Student: How does a binder cover a surface where greasy methionines and phenylalanines lie among charged side chains, beside a strand whose backbone offers hydrogen bonds? That is the problem at this site on a bacterial GNAT family N-acetyltransferase.

The target sequence is: MGLKKTTTVTHLEMLREPSLSCPSPRGKFALMRAENPPIHLYRYLYDMVGRDYFWVNRKALSDKELAEIIHDDRVHIFILYLNGCPAGFSELDLRQMPTAELSFLGILPEFLSLGLGRFLLCETIEMAWMHHPQKLTVQTCTLDHPNALPLYQRNGFAPCGQQEIVLEAPDD

The starting minibinder is: MAKSKEEKEKEKKEKALKKLLKKLRRVLKKLKTGLNGDDELFEEVGKETIEEIKKSGDKSKYAKELIEVSKKVIKEAEKAM

Co-folded model of the target and the binder:
């Protein structure tokens, strides 16, 4: 039985494509869809982005359970690189169309405060709306980066619900 | 000076076409750099745009330019795949 934490989850939604202007970051950057990512690559990104924020959802899954999600062609993973280094990722879940979900978005700690979070969010929103969903959803909780909720709200998401949940870290 | 209903509708259609054109040019730039995006999705967007314009029968300057840019998007996406 691992560590448990109670947190408030805010659900947000976007009902139409926003008009966003997202300048490219400075430096050499790339944002590429990772097709059939190796399990170890995904776990590296997830664990490094979520290390300080109690991200446990994907950590709790076996490799087989994780592969069933991230190797589904309706689950899109985008890796942001800055100057040749992985700097962040986003996960767009199209398995429940016409609702698209932004399952995860985050920047590795070494790359924070460079405007990359907004850039990654903006680009992921644009790609989501190319699929013509009826809405795009995202969740964030009080254990996430404190700027996550304002970032979503400033970029077209509106809160649509809250709930308390208990998160449990898997055992070592 | 009051604009007719027909003039307002034409202006709305032109504004929408110009906005879509800006989007497609940005997609084309991403494809040409080889550093951004989802090539299969971008190819589909180009094909959808051409089909929608052909179905609409719109022969305006902006609609023709959209078809041309969309063809370039498809060509560049096919190179990447």
């Amino acid at each position: 039985m691992g560590l448990k934490k109670t947190t408030t989850v805010t659900h947000l939604e976007m009902l139409r494509e926003p008009s966003l202007s997202c300048p490219s970051p400075r430096g050499k950057f790339a944002l590429m869809r990772a097709e059939n990512p190796p399990i170890h690559l995904y776990r590296y990104l997830y664990d490094m982005v979520g290390r300080d924020y109690f991200w446990v959802n994907r950590k709790a899954l076996s490799d087989k359970e994780l592969a069933e999600i991230i190797h589904d062609d309706r689950v899109h993973i985008f890796i942001l690189y800055l100057n040749g280094c992985p700097a962040g990722f986003s996960e767009l879940d199209l398995r429940q169309m016409p609702t698209a979900e932004l399952s995860f978005l985050g920047i590795l700690p070494e790359f924070l405060s460079l405007g990359l979070g907004r850039f990654l969010l903006c680009e992921t929103i644009e790609m989501a709306w190319m699929h013509h969903p009826q809405k795009l959803t995202v969740q964030t909780c009080t254990l996430d980066h404190p700027n996550a909720l304002p970032l979503y709200q400033r970029n077209g998401f509106a809160p649509c619900g809250q709930q308390e949940i208990v998160l449990e870290a898997p055992d070592d | 000076m009051a604009k007719s209903k027909e003039e307002k509708e034409k202006e709305k259609k032109e504004k929408a076409l110009k906005k879509l054109l800006k989007k497609l040019r940005r997609v084309l730039k991403k494809l040409k750099t080889g550093l951004n995006g989802d090539d299969e999705l971008f190819e589909e967007v180009g094909k959808e745009t051409i089909e929608e314009i052909k179905k609409s029968g719109d022969k305006s300057k902006y609609a023709k330019e959209l078809i041309e840019v969309s063809k370039k998007v498809i060509k560049e996406a096919e190179k990447a795949m």

Tutor: Every structure here is predicted, and every outcome is computed from those structures rather than measured. At the start, the binder's first helix pairs Lys23, Arg26 and Lys30 with target glutamates. The following loop hydrogen-bonds to the strand at target Leu31 and Arg33, and the second helix rests around target Met130.

Student: Each round makes replacements in the best binder so far, the baseline. What happens with K23R and N36I?

Tutor: The pair ranks better and enters the baseline. In the first helix, Arg23 keeps lysine's salt bridge to target Glu17 and adds contact with Met130, which binder Val27 now also meets. In the loop, Asn36 hydrogen-bonds to the backbone of target Leu31, whereas Ile36 nestles among Phe29, Leu31, Phe119 and Glu123. Covering that largely nonpolar patch plausibly helps, though neither replacement can take sole credit.

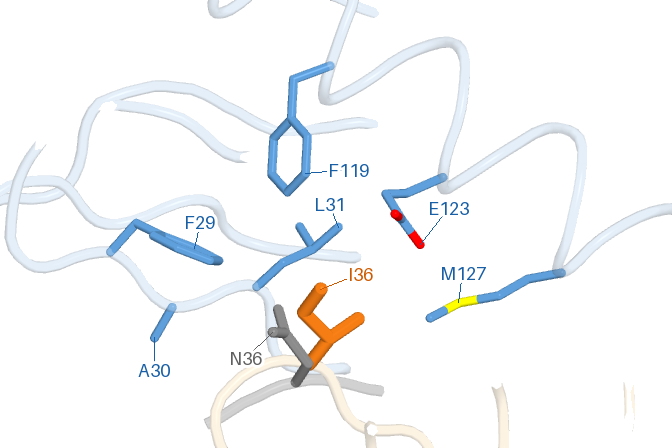
N36I is shown near target Phe29, Leu31, Phe119 and Glu123, with the old side chain gray, the new one orange and target residues blue. Only one of the repeated predictions is pictured each time, with dashes for its possible hydrogen bonds; the text follows the consensus of the predictions, so the two can differ.

Student: What about L35W with V45Y?

Tutor: That design ranks far worse. In the baseline, loop residue Leu35 touches target Phe29 and shares a backbone hydrogen bond with Leu31, while Val45 in the second helix meets target Met130. With both aromatics, no reliable binding arrangement emerges. Crowding is possible, but cannot be traced to either position.

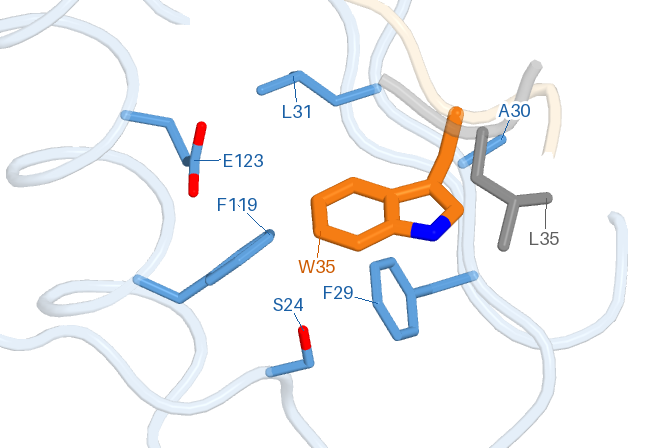
L35W is shown near target Phe29, Leu31 and Phe119.

Student: How do G37L and A80H fare?

Tutor: They rank better, and both are carried forward. Leu37 preserves glycine's backbone hydrogen bonds to target Leu31 and Arg33 while adding a side chain against Met32. Its loop neighbour Asp38 also gains contact with target Phe78. Position 80, in the third helix, has no lasting target contact as alanine or histidine. The loop therefore seems the likelier source of the gain, although the replacements are not separated.

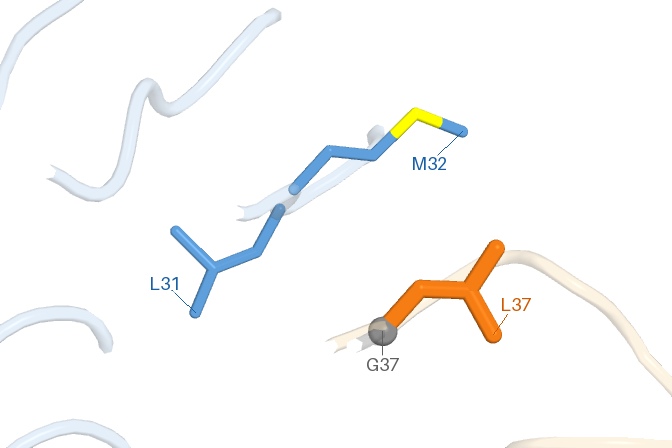
G37L is shown beside target Leu31 and Met32.

Student: And R26A together with E48D?

Tutor: The result ranks far worse. Alanine removes the first helix's salt bridge from Arg26 to target Glu126. In the second helix, Asp48, a carbon shorter than glutamate, loses the hydrogen bond to target His132. The loop also loses side-chain contacts, Ile36 with target Glu123 and Leu37 with Met32. Both replacements probably fall short of their partners, but their shares of the cost are unclear.

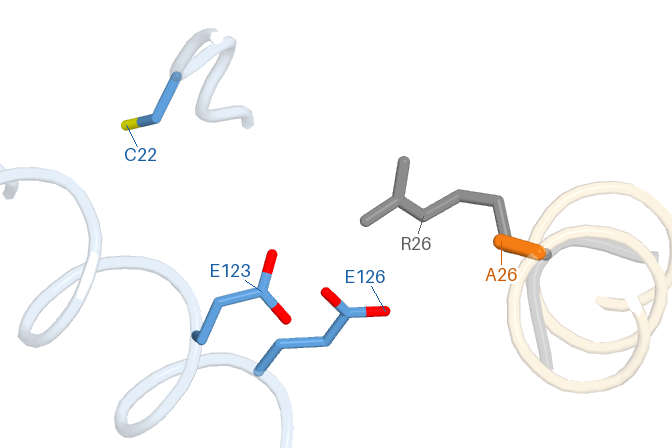
R26A is shown with target Cys22, Glu123 and Glu126.

Student: What does R26K do alone?

Tutor: It ranks far worse. Lys26 still forms the salt bridge to target Glu126, while binder Leu37 loses contact with target Met32. Positive charge alone is apparently insufficient. Arginine's broad guanidinium group can donate hydrogen bonds in a geometry lysine cannot copy, which may help position the binder, but the contacts do not fully explain so large a drop.

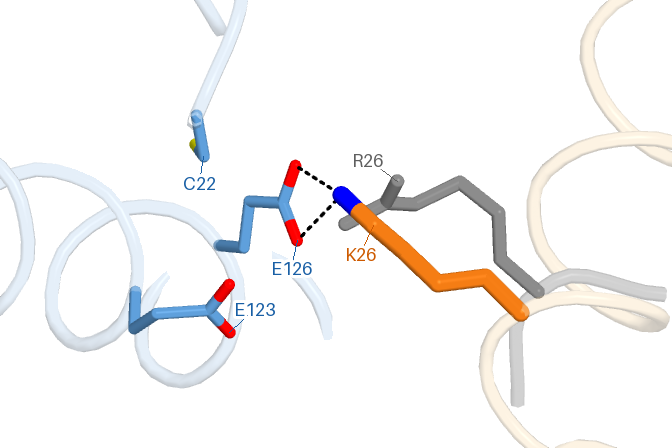
R26K is shown near target Glu123 and Glu126.

Student: What comes of pairing L35W with E40W?

Tutor: This pairing ranks far worse. Trp35 retains the contact with target Phe29 and the backbone bond to Leu31, and also reaches Phe119. Meanwhile, binder Ile36 loses both phenylalanines, suggesting that the large ring displaces its neighbour. In the second helix, Glu40 forms a salt bridge with target Arg33, whereas Trp40 finds no steady partner. Either loss could matter.

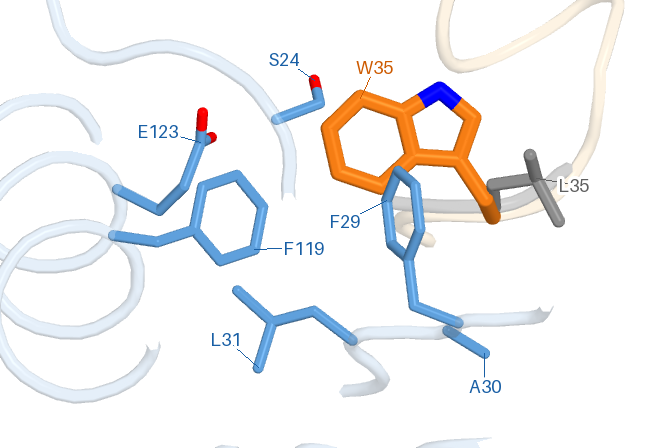
L35W is shown with target Phe29, Leu31, Phe119 and Glu123.

Student: Where do V27Y and D38E land?

Tutor: They rank far worse than the baseline. There, Val27 in the first helix touches target Met130, and Asp38 in the loop lies against Arg33 and Phe78, forming a salt bridge with the arginine. The variant cannot be placed with confidence. Both new side chains are longer, so a disturbed fit is conceivable even with the charges preserved.

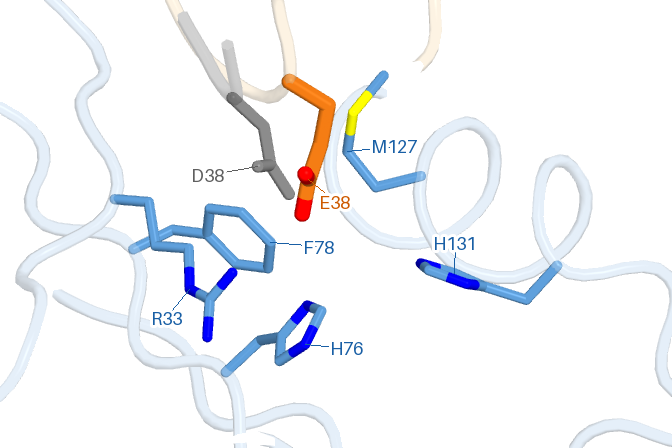
D38E is shown near target Arg33, His76 and Phe78.

Student: How does L35P turn out?

Tutor: Proline ranks far worse, with no dependable model of the complex. Leu35 offers both a side chain to target Phe29 and a backbone hydrogen bond to Leu31. Proline lacks an amide hydrogen and restricts backbone angles, so it may prevent the loop from lying along the target strand.

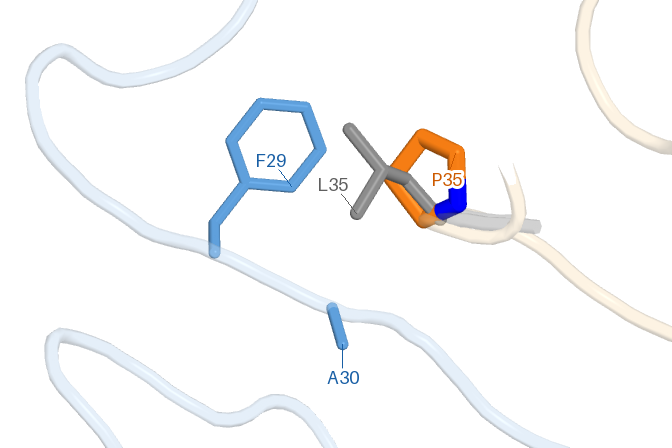
L35P is shown beside target Phe29 and Ala30.

Student: Suppose the replacements are R26E and E40Q?

Tutor: Then the design ranks far worse. Glu26 makes no stable contact where arginine pairs with target Glu126, and like charges probably repel there. Neutral Gln40 only grazes target Arg33, giving up glutamate's salt bridge. Charge pairs thus disappear from both helices at once, and their effects cannot be separated.

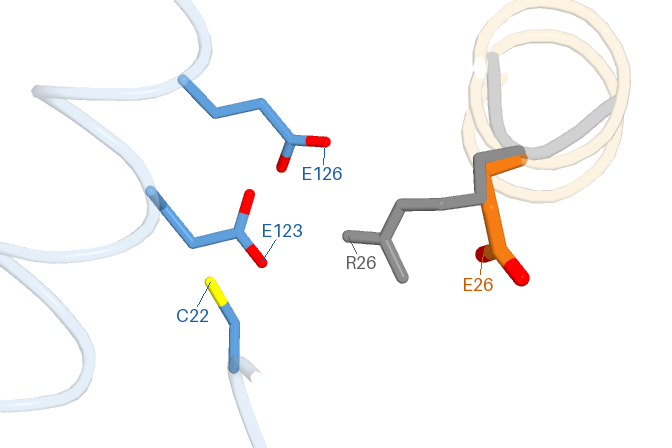
R26E is shown with target Cys22, Glu123 and Glu126.

Student: What is the effect of R23V?

Tutor: Valine ranks far worse, and the prediction settles on no trustworthy placement. Arg23 serves two purposes, pairing with target Glu17 and lying against Met130. A short, uncharged side chain cannot supply the salt bridge and may not reach the methionine. Valine's branching also makes it less suited to a helix.

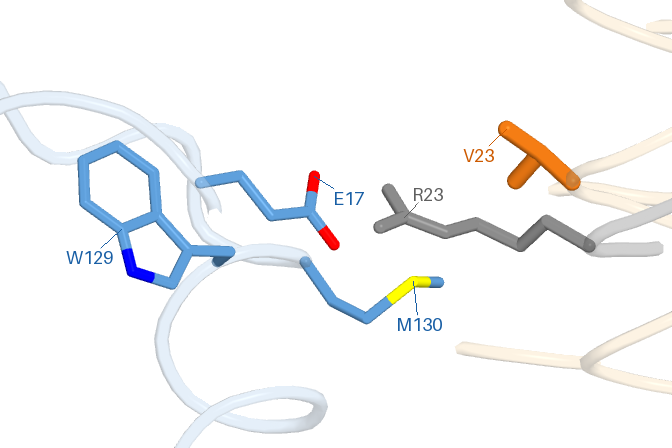
R23V is shown near target Glu17, Trp129 and Met130.

Student: How about L35F with E48D?

Tutor: Together they rank far worse. The binding arrangement is too uncertain to show what becomes of Leu35's contacts with target Phe29 and Leu31, or Glu48's bond to target His132. An aromatic ring might crowd the loop and aspartate might fall short, but this round isolates neither.

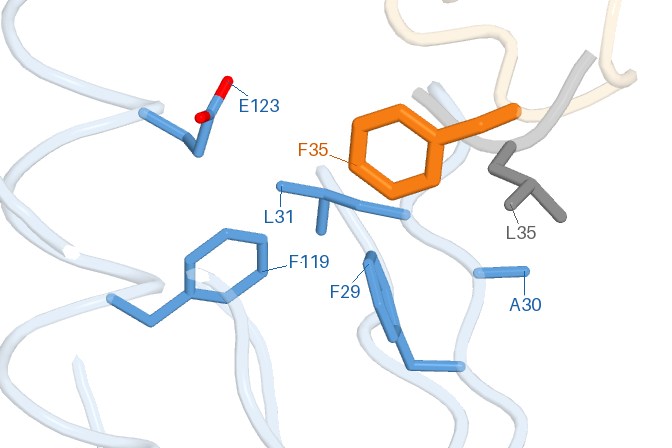
L35F is shown with target Phe29, Leu31 and Phe119.

Student: What follows from I36A and F42Y?

Tutor: The combination ranks far worse. Ala36 merely brushes target Leu31 and Met32, leaving the patch that isoleucine covers. Binder residues 35 and 37 lose their backbone bonds to Leu31, and Leu37's side chain moves from target Met32 to Leu31 and Met127. In the second helix, Tyr42 keeps phenylalanine's contact with target Met130 and adds Met127, which binder Asp38 also meets. The loop appears to slip, and its new contacts seem a poor trade for the strand pairing.

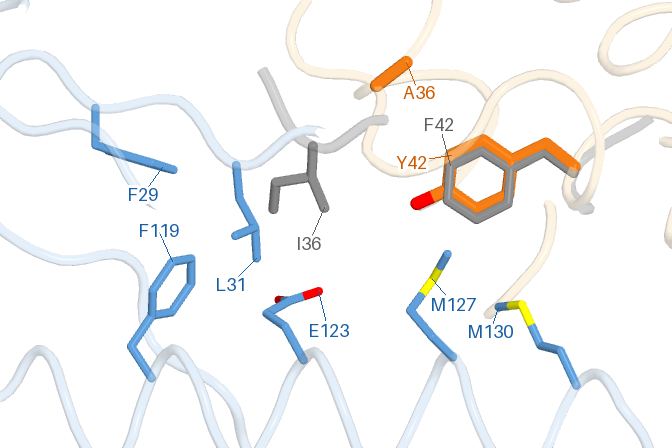
I36A and F42Y are shown with target Phe29, Leu31, Phe119, Met127 and Met130.

Student: And I36K by itself?

Tutor: Lysine here ranks far worse and leaves the binder's position unresolved. Ile36 contacts target Glu123, which might look like a partner for a positive charge, but its other partners are Phe29, Leu31 and Phe119. Removing water from a charged group in such greasy surroundings is probably costly.

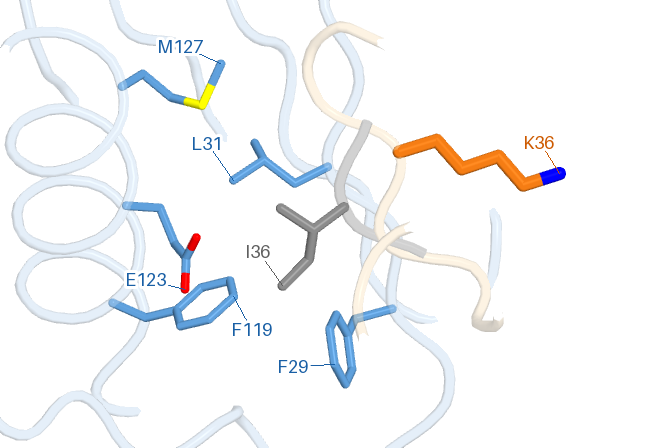
I36K is shown near target Phe29, Leu31, Phe119 and Glu123.

Student: What happens with only F42Y?

Tutor: That single replacement ranks far worse. Tyr42 meets target Met130 as phenylalanine does, though binder Leu37 loses target Met32. The added hydroxyl may be awkward on this nonpolar surface, but the contacts offer little explanation. It does mean that the earlier paired result cannot be blamed on I36A alone.

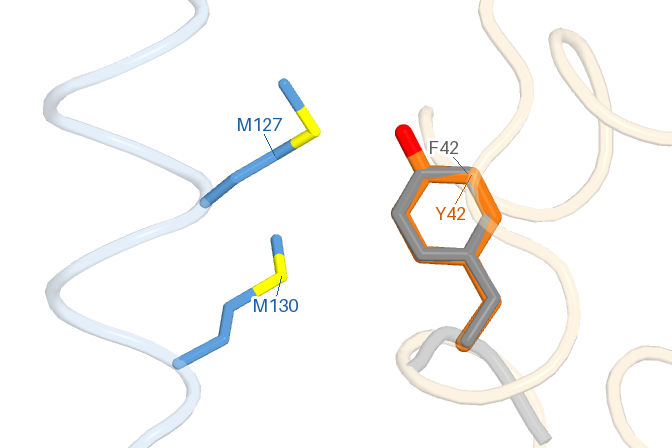
F42Y is shown beside target Met127 and Met130.

Student: How do I36V and F42D compare with the baseline?

Tutor: They rank far worse, yielding no credible bound structure. Valine trims a carbon from the side chain that covers target Phe29 and Phe119, while aspartate substitutes a small, charged group for the ring against target Met130. The latter is chemically more drastic, but either could contribute.

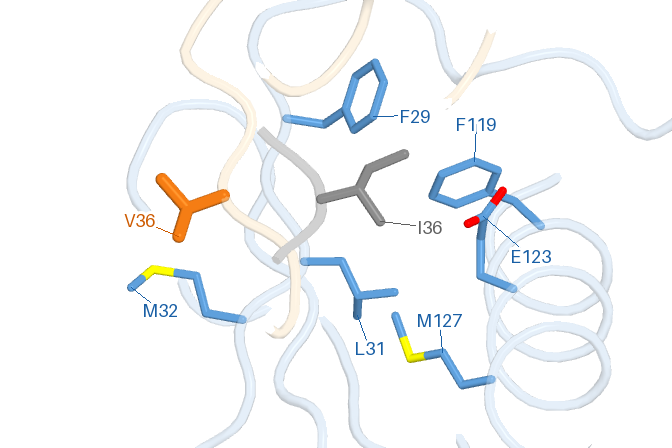
I36V is shown with target Phe29, Leu31, Met32 and Phe119.

Student: What does L35K bring?

Tutor: It ranks better and joins the baseline. Like leucine, Lys35 touches target Phe29 and keeps the backbone bond to Leu31, so these contacts do not explain the gain. Perhaps its slender carbon chain covers the ring while its charged tip stays in water, leaving room for binder Ile36.

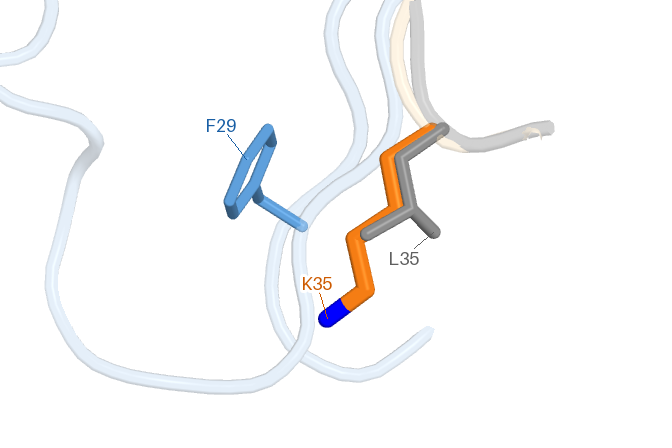
L35K is shown beside target Phe29.

Student: What about R26K with V45E?

Tutor: Against the updated baseline, they rank worse. Lys26 maintains the salt bridge to target Glu126, and Glu45 touches Met130 as valine does, but binder Arg23 loses its contact with that methionine. A carboxylate may suit the surface poorly, although R26K is already unfavorable alone, so the effect of V45E is uncertain.

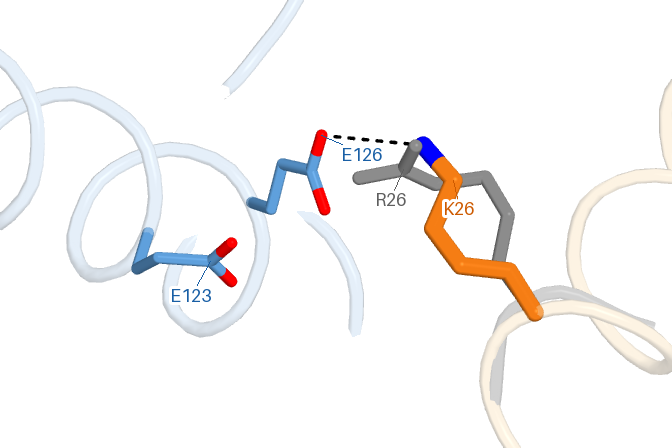
R26K is shown with target Glu123 and Glu126.

Student: And R23N with V45A?

Tutor: This variant ranks worse. Asn23 holds neither arginine's salt bridge to target Glu17 nor its contact with Met130, and Ala45 scarcely reaches that methionine. Both replacements reduce the coverage of Met130, which, along with the missing charge pair, plausibly accounts for the decline.

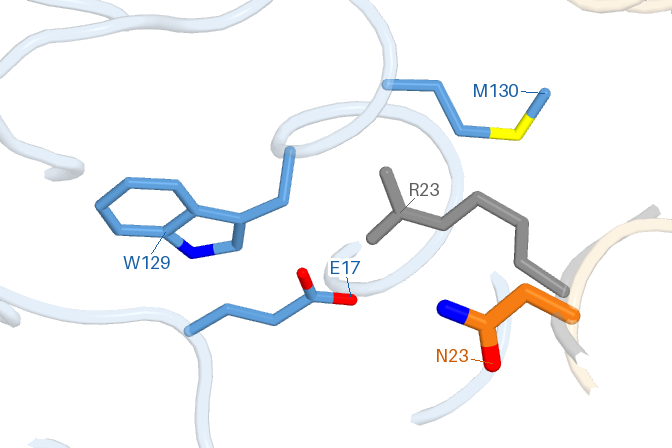
R23N is shown near target Glu17, Trp129 and Met130.

Student: Which design is best overall?

Tutor: The one carrying K23R, L35K, N36I, G37L and A80H. It ranks far better than the start and its interface is confidently predicted, though whether it really binds is unknown.

Its sequence is: MAKSKEEKEKEKKEKALKKLLKRLRRVLKKLKTGKILDDELFEEVGKETIEEIKKSGDKSKYAKELIEVSKKVIKEAEKHM

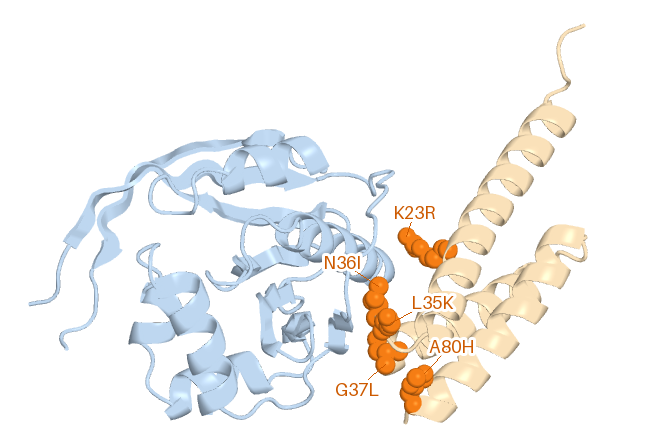
The whole final complex is shown with the target pale blue, the binder pale orange and side chains that differ from the start as orange spheres.

Student: So what does this target want from a binder?

Tutor: The predictions favor a loop whose backbone at positions 35 and 37 pairs with target Leu31 and Arg33, with isoleucine at 36 covering the patch around target Phe29 and Phe119. Neighbouring positions differ sharply: lysine is favored at 35 and strongly disfavored at 36. Leucine is accommodated at 37, though its contact with target Met32 is not a steady feature of the final interface.

Around the loop, they favor arginines at 23 and 26 for target Glu17 and Glu126. The best design also keeps Lys30 against target Glu123 and Glu126, Asp38 and Glu40 against target Arg33, and Glu48 within reach of target His132. Binder Val27, Leu41, Phe42 and Val45 provide nonpolar cover for target Met130, helped by Arg23.

The predictions argue against proline at 35, short side chains at 23, and removing or reversing the charge at 26. Aromatics at 35 also look risky, though they appear only alongside other replacements. Even conservative changes deserve caution, since R26K and F42Y each keep their immediate partner and still rank far worse.